# Side-chain swaps in a minibinder against a SUKH-3 immunity protein

This site on the SUKH-3 immunity protein of Myxococcus llanfairpwllgwyngyllgogerychwyrndrobwllllantysiliogogogochensis posed a mixed chemical problem: nonpolar side chains lay among charged residues and loops. A binder had to cover the former without stranding polar groups away from water. Every structure and binding outcome here came from computation, not measurement.

Target: MSMLLDDDVVSVLVAGGWFVEREIPTEPMRRGLEDEGIVMHSAAMKILRSLGGLQFHGRNGDLMRFDVGAACKWIDVDDLACVQALFSGSACPVACGEGMLYFVADDGKWFSLHEQWTVCYLMADLNTVLRFSLLGEFDLREAQVLEKHQVPPSYRG

Starting binder: METPIQAFLRQLWRMSRDEVAELLEDVDDIIEYFRSLPGTDPEELEEFEEFLRKLKEALGSGSRRRKRR

Predicted complex (target, then binder):
């Protein structure tokens, strides 16, 4: 998959061990996701083949990990149903950090989800997600505040 | 460089929905505090106020049996 990434984003990724043609085996991650009832669709596979297993430190030292196991620890069966309802398509968790979970849909769109289910953001592509997470670039007007009926029972208070 | 509003948001993201709802009972005071700080960017403040009021409404919209007082 060709990734259109800004130079400053690339610099952060390279500092974390990434390079443009990096490819790792994804079968262990796919199997782990299947054990949790989650399909690793082709868009998620392409992300994880390139970025899987790496962690990055952003502008303010903020951590982002492409660690499917860590991301899945925050998602039980009821959580997954709510995630799929919020995100049109097959959401696949691919990263986490600083209280956020990151999902990619089969059409290449992304969303971030606050671990306490307060807000989420819909983002168009990987470059936007990385600017959000690593460079601290977000617009509060684009935040989707989650209402009680949208969150799993354990987070409704 | 992180603004005071950004620092507040970073702390807010660590709070549960119930903790945020309780904090935002004082949302007018919170916004006035940041408005009073020297150097507050008016556009950042407007965005922040809009967000906090939307958040307060969403977190409290289904509560009818308030009154734990």
């Amino acid at each position: 998959m060709s990734m259109l990434l800004d130079d400053d984003v690339v610099s952060v990724l390279v500092a974390g061990g990434w390079f443009v043609e990096r490819e790792i085996p994804t079968e262990p991650m796919r199997r782990g996701l299947e054990d949790e009832g989650i399909v690793m669709h082709s868009a998620a596979m392409k992300i994880l083949r390139s970025l899987g297993g790496l962690q990055f430190h952003g502008r303010n030292g903020d951590l982002m990990r492409f660690d499917v196991g860590a991301a899945c620890k925050w998602i039980d069966v009821d959580d997954l149903a709510c995630v799929q309802a919020l995100f049109s398509g097959s959401a696949c968790p691919v990263a986490c950090g600083e209280g956020m979970l990151y999902f990619v849909a089969d059409d290449g769109k992304w969303f971030s989800l606050h671990e306490q289910w307060t807000v989420c953001y819909l983002m168009a592509d990987l470059n936007t997600v990385l600017r959000f997470s690593l460079l601290g670039e977000f617009d509060l007007r684009e935040a989707q505040v989650l209402e009680k009926h949208q969150v799993p029972p354990s987070y409704r208070g | 460089m992180e603004t005071p509003i950004q620092a507040f948001l970073r702390q807010l993201w660590r709070m549960s929905r119930d903790e945020v709802a309780e904090l935002l009972e004082d949302v007018d005071d919170i916004i006035e505090y940041f408005r009073s700080l020297p150097g507050t960017d008016p556009e950042e403040l407007e965005e922040f106020e809009e967000f906090l009021r939307k958040l307060k409404e969403a977190l409290g919209s289904g509560s009818r049996r308030r009154k734990r007082r």

Each round altered the template, the best version of the 69-residue binder so far. All swapped positions belong to the binder.

## Round 1: L to F at position 9, E to D at position 46

L9, in helix 1, rested on target L140, while E46, in helix 3, had no lasting contact. Predicted affinity was lower, and the template stayed. F9 added target F138, so broader contact did not ensure a gain, though neither swap was isolated.

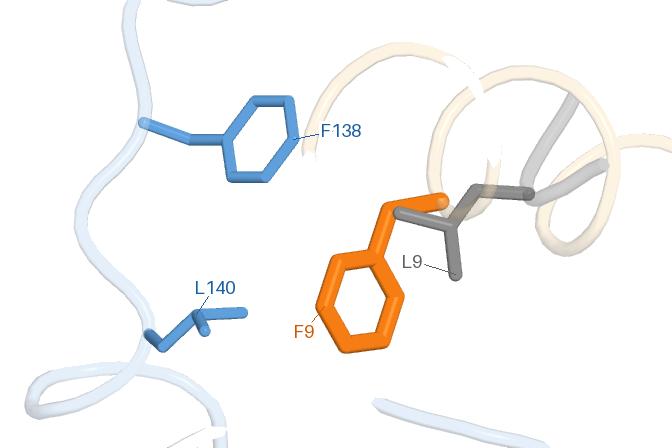
L to F at position 9 near F138 and L140, with the old side chain gray, the new orange and target residues blue. These views use one predicted model apiece and draw its polar contacts as dashes; a bond that most other predictions lack is treated as absent in the text.

## Round 2: R to M at position 17

R17, in helix 2, hydrogen-bonded to the backbone of target W117, L146 and Y155 and lay against W117, V151 and Y155. Predicted binding was greatly reduced, and the swap was dropped. The variant had no reliable placement, plausibly because methionine's side chain cannot donate hydrogen bonds.

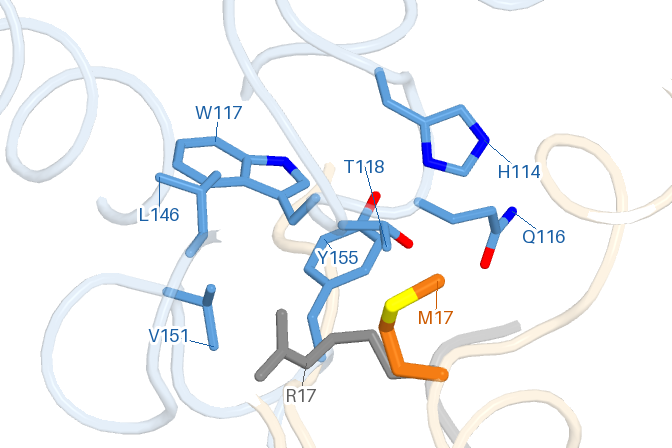
R to M at position 17, overlaid on the earlier pose, near target W117, L146 and Y155.

## Round 3: M to Y at position 15

Loop residue M15 grazed target H114 and Q116. Predicted binding was essentially unchanged, so methionine remained. Tyrosine also brushed target T118, but apparently buried too little surface to matter.

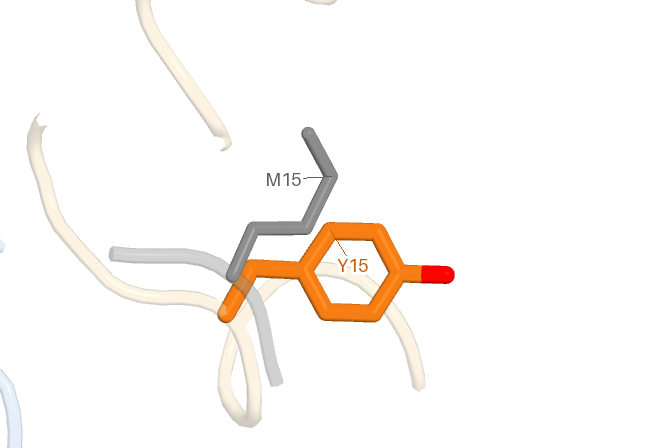
M to Y at position 15, with no target residue close enough to draw.

## Round 4: R to Q at position 17

This swap again replaced the arginine bonded to the target backbone. The variant was predicted to bind more weakly and was discarded. Its pose was uncertain; glutamine can donate hydrogen bonds, but probably lacked arginine's reach and charge.

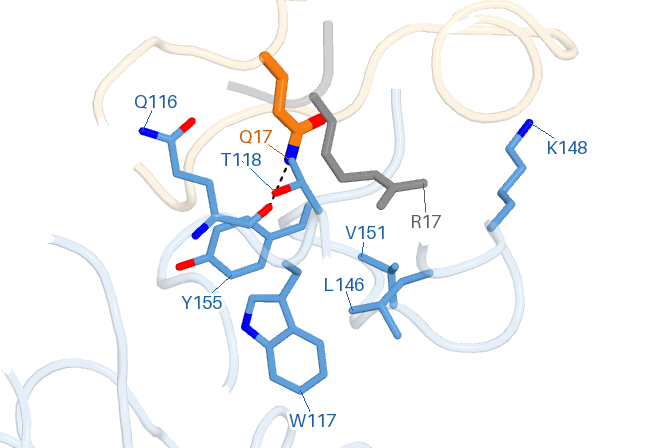
Position 17, R to Q, near target W117, L146 and Y155.

## Round 5: E to A at position 46, L to Y at position 55

In helix 3, E46 had no stable partner and L55 leaned on target V145. Predicted affinity fell sharply, and the template stood. No dependable pose emerged. Tyrosine may have crowded the interface, but the swaps were not separated.

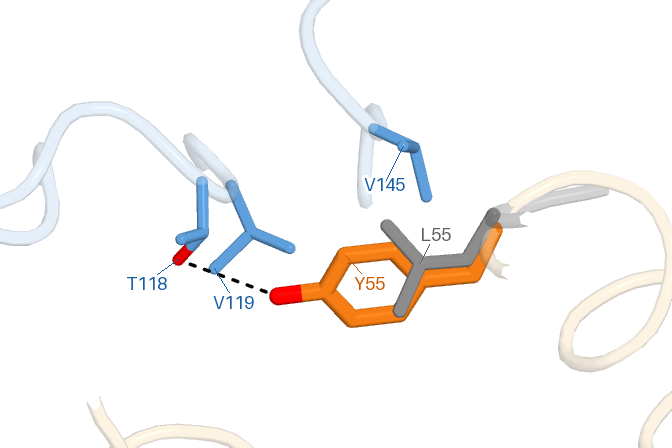
L to Y at position 55 near target T118, V119 and V145.

## Round 6: L to M at position 9, E to M at position 46, E to D at position 50

Of these residues, only L9 held a steady contact, with target L140. Predicted binding was reduced, so none of the swaps was kept. M9 added target F138, binder W13 gained target Y121, and the other two positions stayed unengaged. These contacts did not explain the loss.

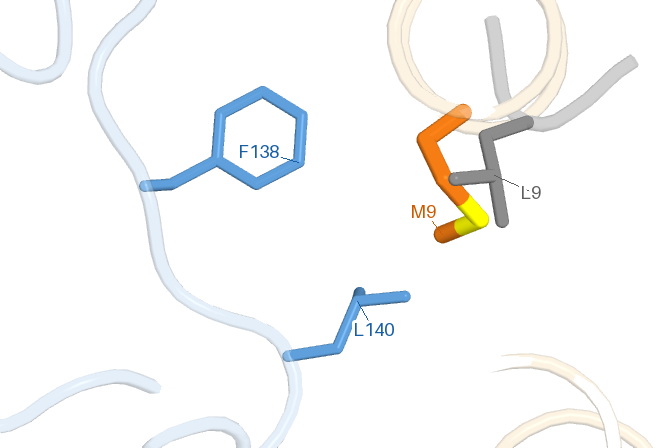
L to M at position 9 beside target F138 and L140.

## Round 7: E to D at position 47

E47, in helix 3, lay against target R141, near the like-charged D139. Predicted affinity was about the same, and glutamate stayed. Aspartate formed a salt bridge with R141 but remained near D139, while binder F51 lost target V145, perhaps offsetting the gain.

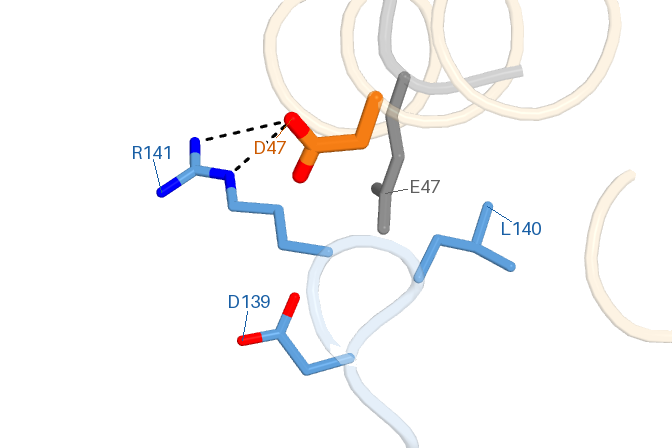
E to D at position 47 near target D139, L140 and R141.

## Round 8: K to S at position 54

K54, in helix 3, rested on target V145. Predicted affinity decreased, and lysine was retained. Serine only skimmed V145, suggesting that lysine's long hydrocarbon stem supplied useful nonpolar cover.

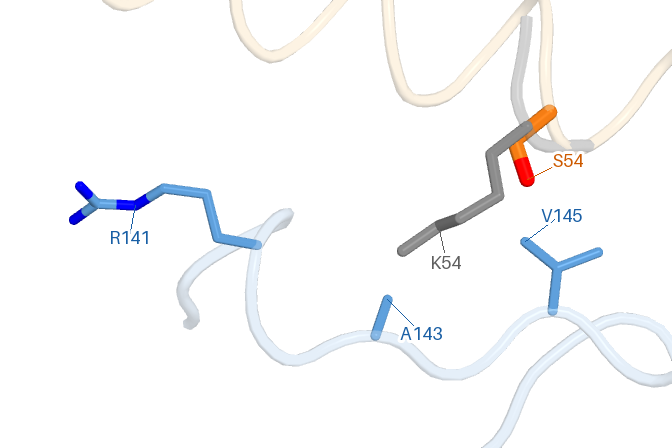
K to S at position 54 near target R141, A143 and V145.

## Round 9: L to V at position 55

L55 also contacted target V145. The variant was predicted to bind more tightly and became the template. Valine kept that contact, and binder R14 gained target E98. A smaller side chain may have let the helices settle closer, consistent with the loss in the tyrosine-containing variant.

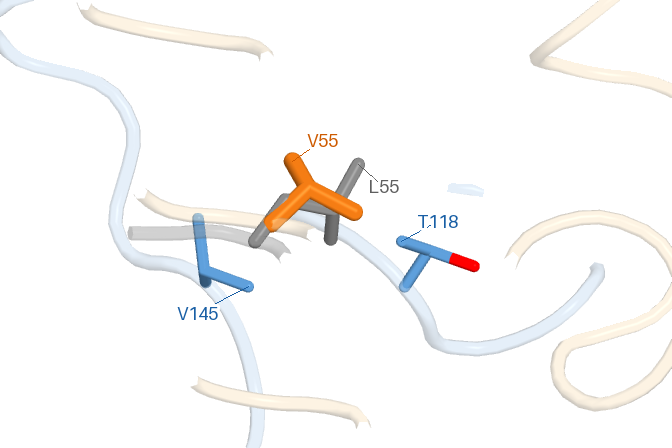
L to V at position 55 beside target T118 and V145.

## Round 10: S to D at position 16, E to Q at position 47

Loop residue S16 grazed target Q116. E47, still near target D139, now touched L140 and R141 and hydrogen-bonded to the L140 backbone. Predicted affinity was much lower, and the pair was rejected. The binder shifted: D16 met Q116, Q47 kept only R141, and binder A58 lost target V145. Binder L9 and R17 gained target F138 and Q116, respectively. Neither swap could be blamed individually.

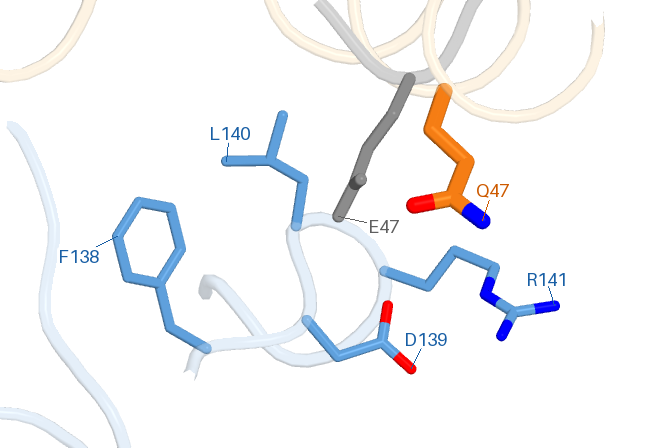
E to Q at position 47 near target D139, L140 and R141.

## Round 11: R to K at position 14, D to A at position 18, F to W at position 48

R14 formed a salt bridge with target E98, while D18 and F48 lightly touched target G157 and L140, respectively. Predicted binding was severely reduced, and the template stayed. The variant could not be placed with confidence. Lysine's shorter reach or tryptophan's bulk might have contributed.

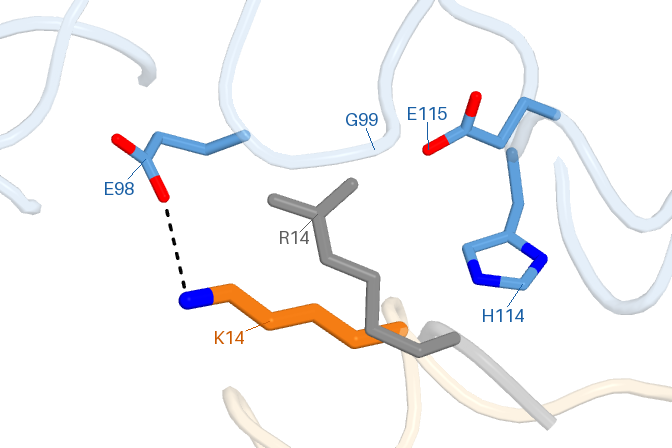
R to K at position 14 near target E98 and H114.

## Round 12: M to P at position 1, E to P at position 2, W to H at position 13

M1 had no lasting contact, and E2 grazed target N60. W13, in helix 1, touched target H114 and V119 and made a backbone hydrogen bond with H114. Predicted affinity increased, and all three swaps entered the template.

In a shifted pose, P1 brushed target R59 and E137, and P2 met G136 and E137. H13 kept the H114 bond, nestled against target M100, Y121 and F132, and hydrogen-bonded to Y121. Binder Q6 and L9 gained target F138, with Q6 bonding to its backbone, while binder R17 lost L146 and V151. A compact polar ring plausibly suited this pocket, although the prolines may have shared the credit.

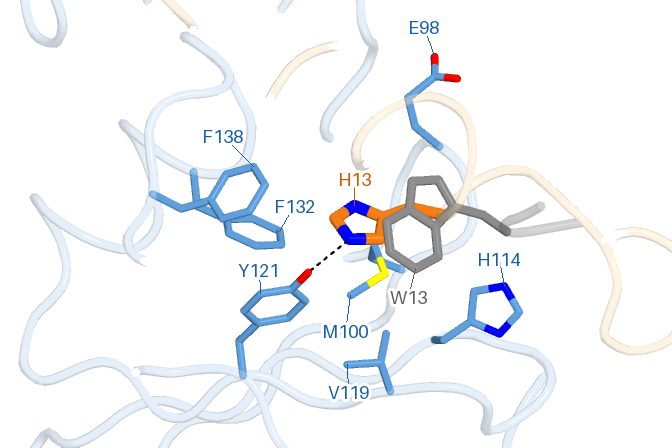
W to H at position 13 among target M100, H114, Y121 and F132.

## Round 13: Q to F at position 6, H to V at position 13, R to S at position 17

Q6 hydrogen-bonded to the backbone of target F138, H13 to target Y121 and H114, and R17 to the backbone of target Q116, W117 and Y155. The variant was predicted to bind far more weakly and was discarded. It had no credible pose, probably because several polar anchors disappeared together.

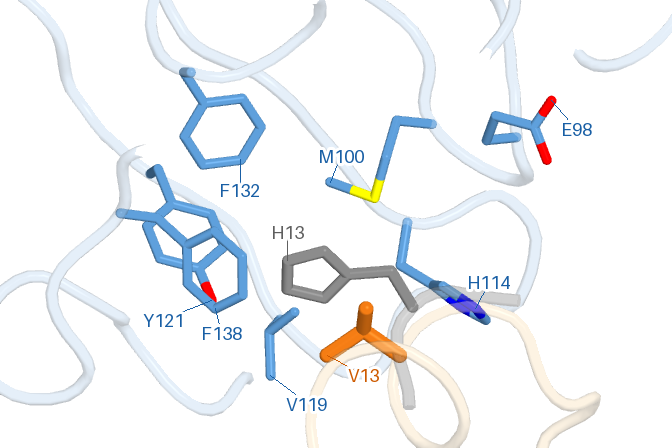
H to V at position 13 near target M100, Y121 and F132.

## Round 14: E to Q at position 47, A to E at position 58

E47 touched target L140 and formed a salt bridge with R141, close to D139. A58, in helix 3, skimmed target V145 and L146. Predicted binding was improved, and both swaps were carried forward.

Q47 kept L140 and R141, giving up the bridge but also the like-charge pairing. E58 lay on target V145 and E147, despite the latter's negative charge, and hydrogen-bonded to the K148 backbone. Binder K54 gained a salt bridge with E147. Since Q47 had also appeared in round 10, any benefit from it seemed to depend on context.

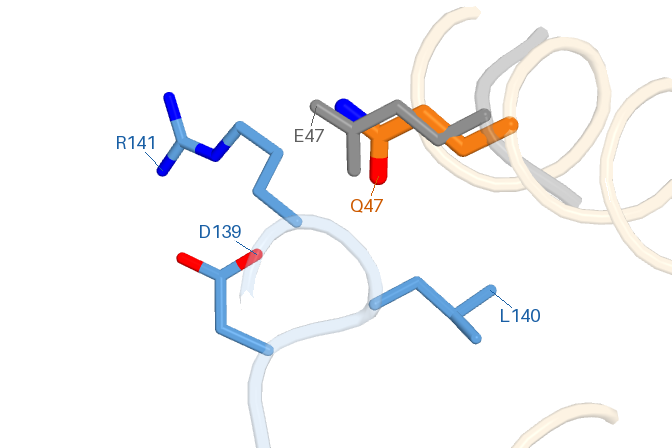
Position 47, E to Q, beside target D139, L140 and R141.

## Round 15: R to H at position 17

R17 bonded to the backbone of target Q116, W117 and Y155 and rested on T118 and Y155. Predicted affinity was lower, so arginine stayed. Histidine bonded to Q116 and T118 but lost W117 and Y155, and binder H13, M15 and L59 each lost a contact. Like the other replacements, it apparently could not reproduce arginine's far-reaching hydrogen bonds.

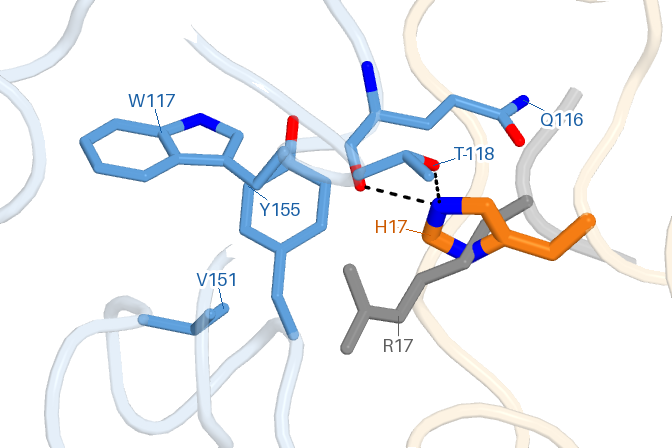
R to H at position 17 near target Q116, W117, T118 and Y155.

## Round 16: K to R at position 67

K67, in the binder's tail, had no steady partner. Predicted binding was effectively unchanged, and the swap was not kept. Arginine preserved the charge and likewise stayed unengaged.

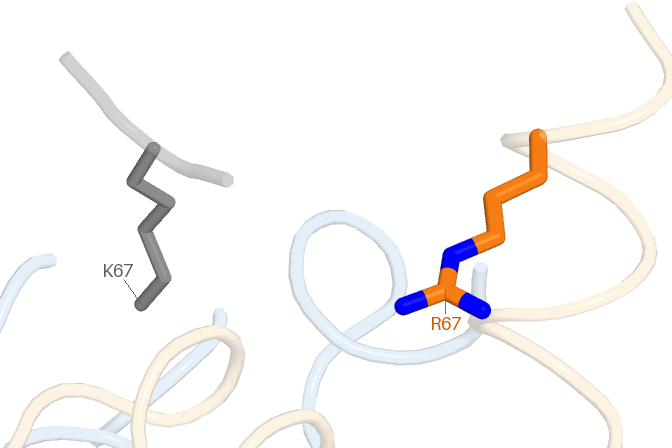
K to R at position 67, with the old binder overlaid on the new pose and no target residue near enough to draw.

## Round 17: V to I at position 20

V20, in helix 2, made no persistent target contact. Predicted affinity was higher, and this variant became the template. Isoleucine just reached target H114 and T118. Binder S16 settled on target Q116 and K54 on E147, while binder R10 and R17 shed some contacts. The extra carbon may have adjusted the fit, since its direct contacts were slight.

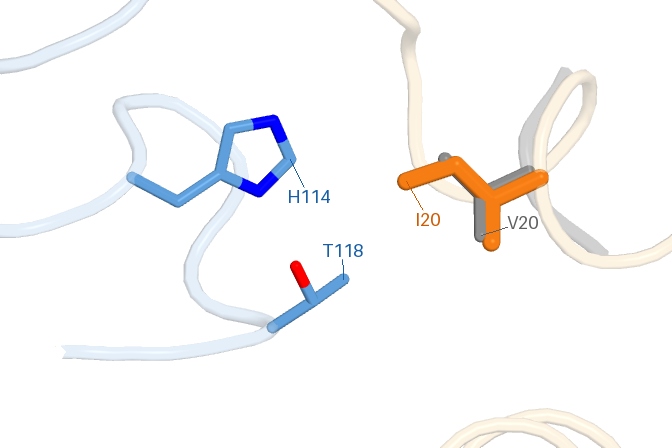
V to I at position 20 near target H114 and T118.

## Round 18: S to D at position 16

S16 now rested on target Q116. Predicted affinity stayed about level, and serine remained. Aspartate made the same contact, suggesting that the loss in round 10 depended on the accompanying swap or the earlier template.

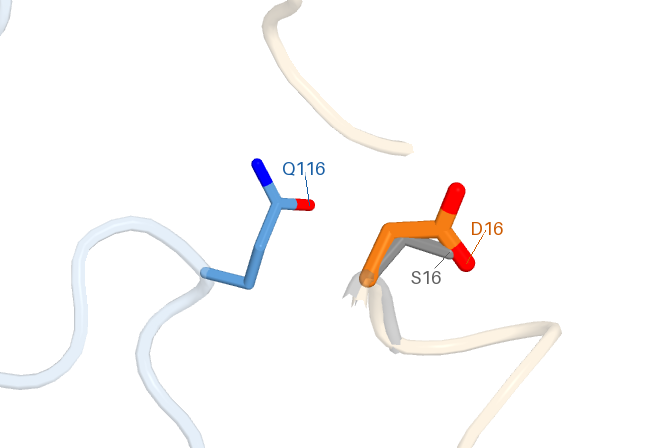
S to D at position 16 beside target Q116.

## The final design and what the target wants

The best design came from round 17 and carried P1, P2, H13, I20, Q47, V55 and E58. It had a confidently modelled interface and was predicted to bind far more tightly than the start.

Final binder: PPTPIQAFLRQLHRMSRDEIAELLEDVDDIIEYFRSLPGTDPEELEQFEEFLRKVKEELGSGSRRRKRR

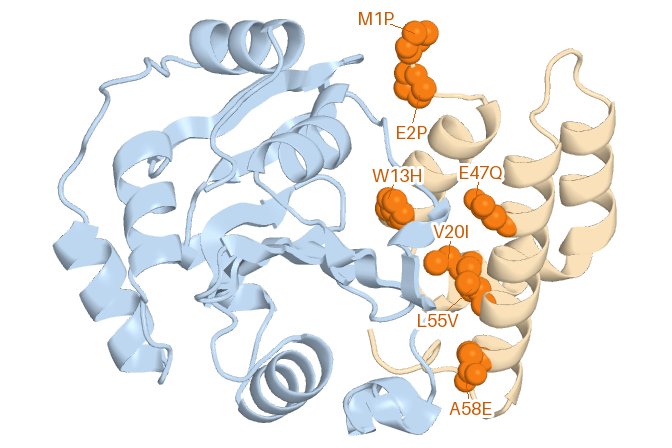
The final complex, with the target pale blue, the binder pale orange and side chains differing from the start as orange spheres.

The predictions favored nonpolar cover bordered by hydrogen bonds. Binder L9, F48 and F51 covered target L140, while F51, a long side chain at position 54 and a compact valine at 55 covered V145. Isoleucine was preferred to valine at position 20.

The best-supported polar requirement was arginine at binder position 17, reaching the target backbone around W117. Histidine at 13 against target Y121, proline at 2, neutral glutamine at 47 and glutamate at 58 were favored only within combinations. Binder Q6 bonded to the backbone of target F138, and R10, R14 and K54 paired with the target's acidic D62, E98 and E147.

The predictions argued against replacing binder R17, shortening K54 to serine or removing several polar anchors at once. Bulkier rings at positions 9, 48 and 55 were also suspect, though none was tested alone.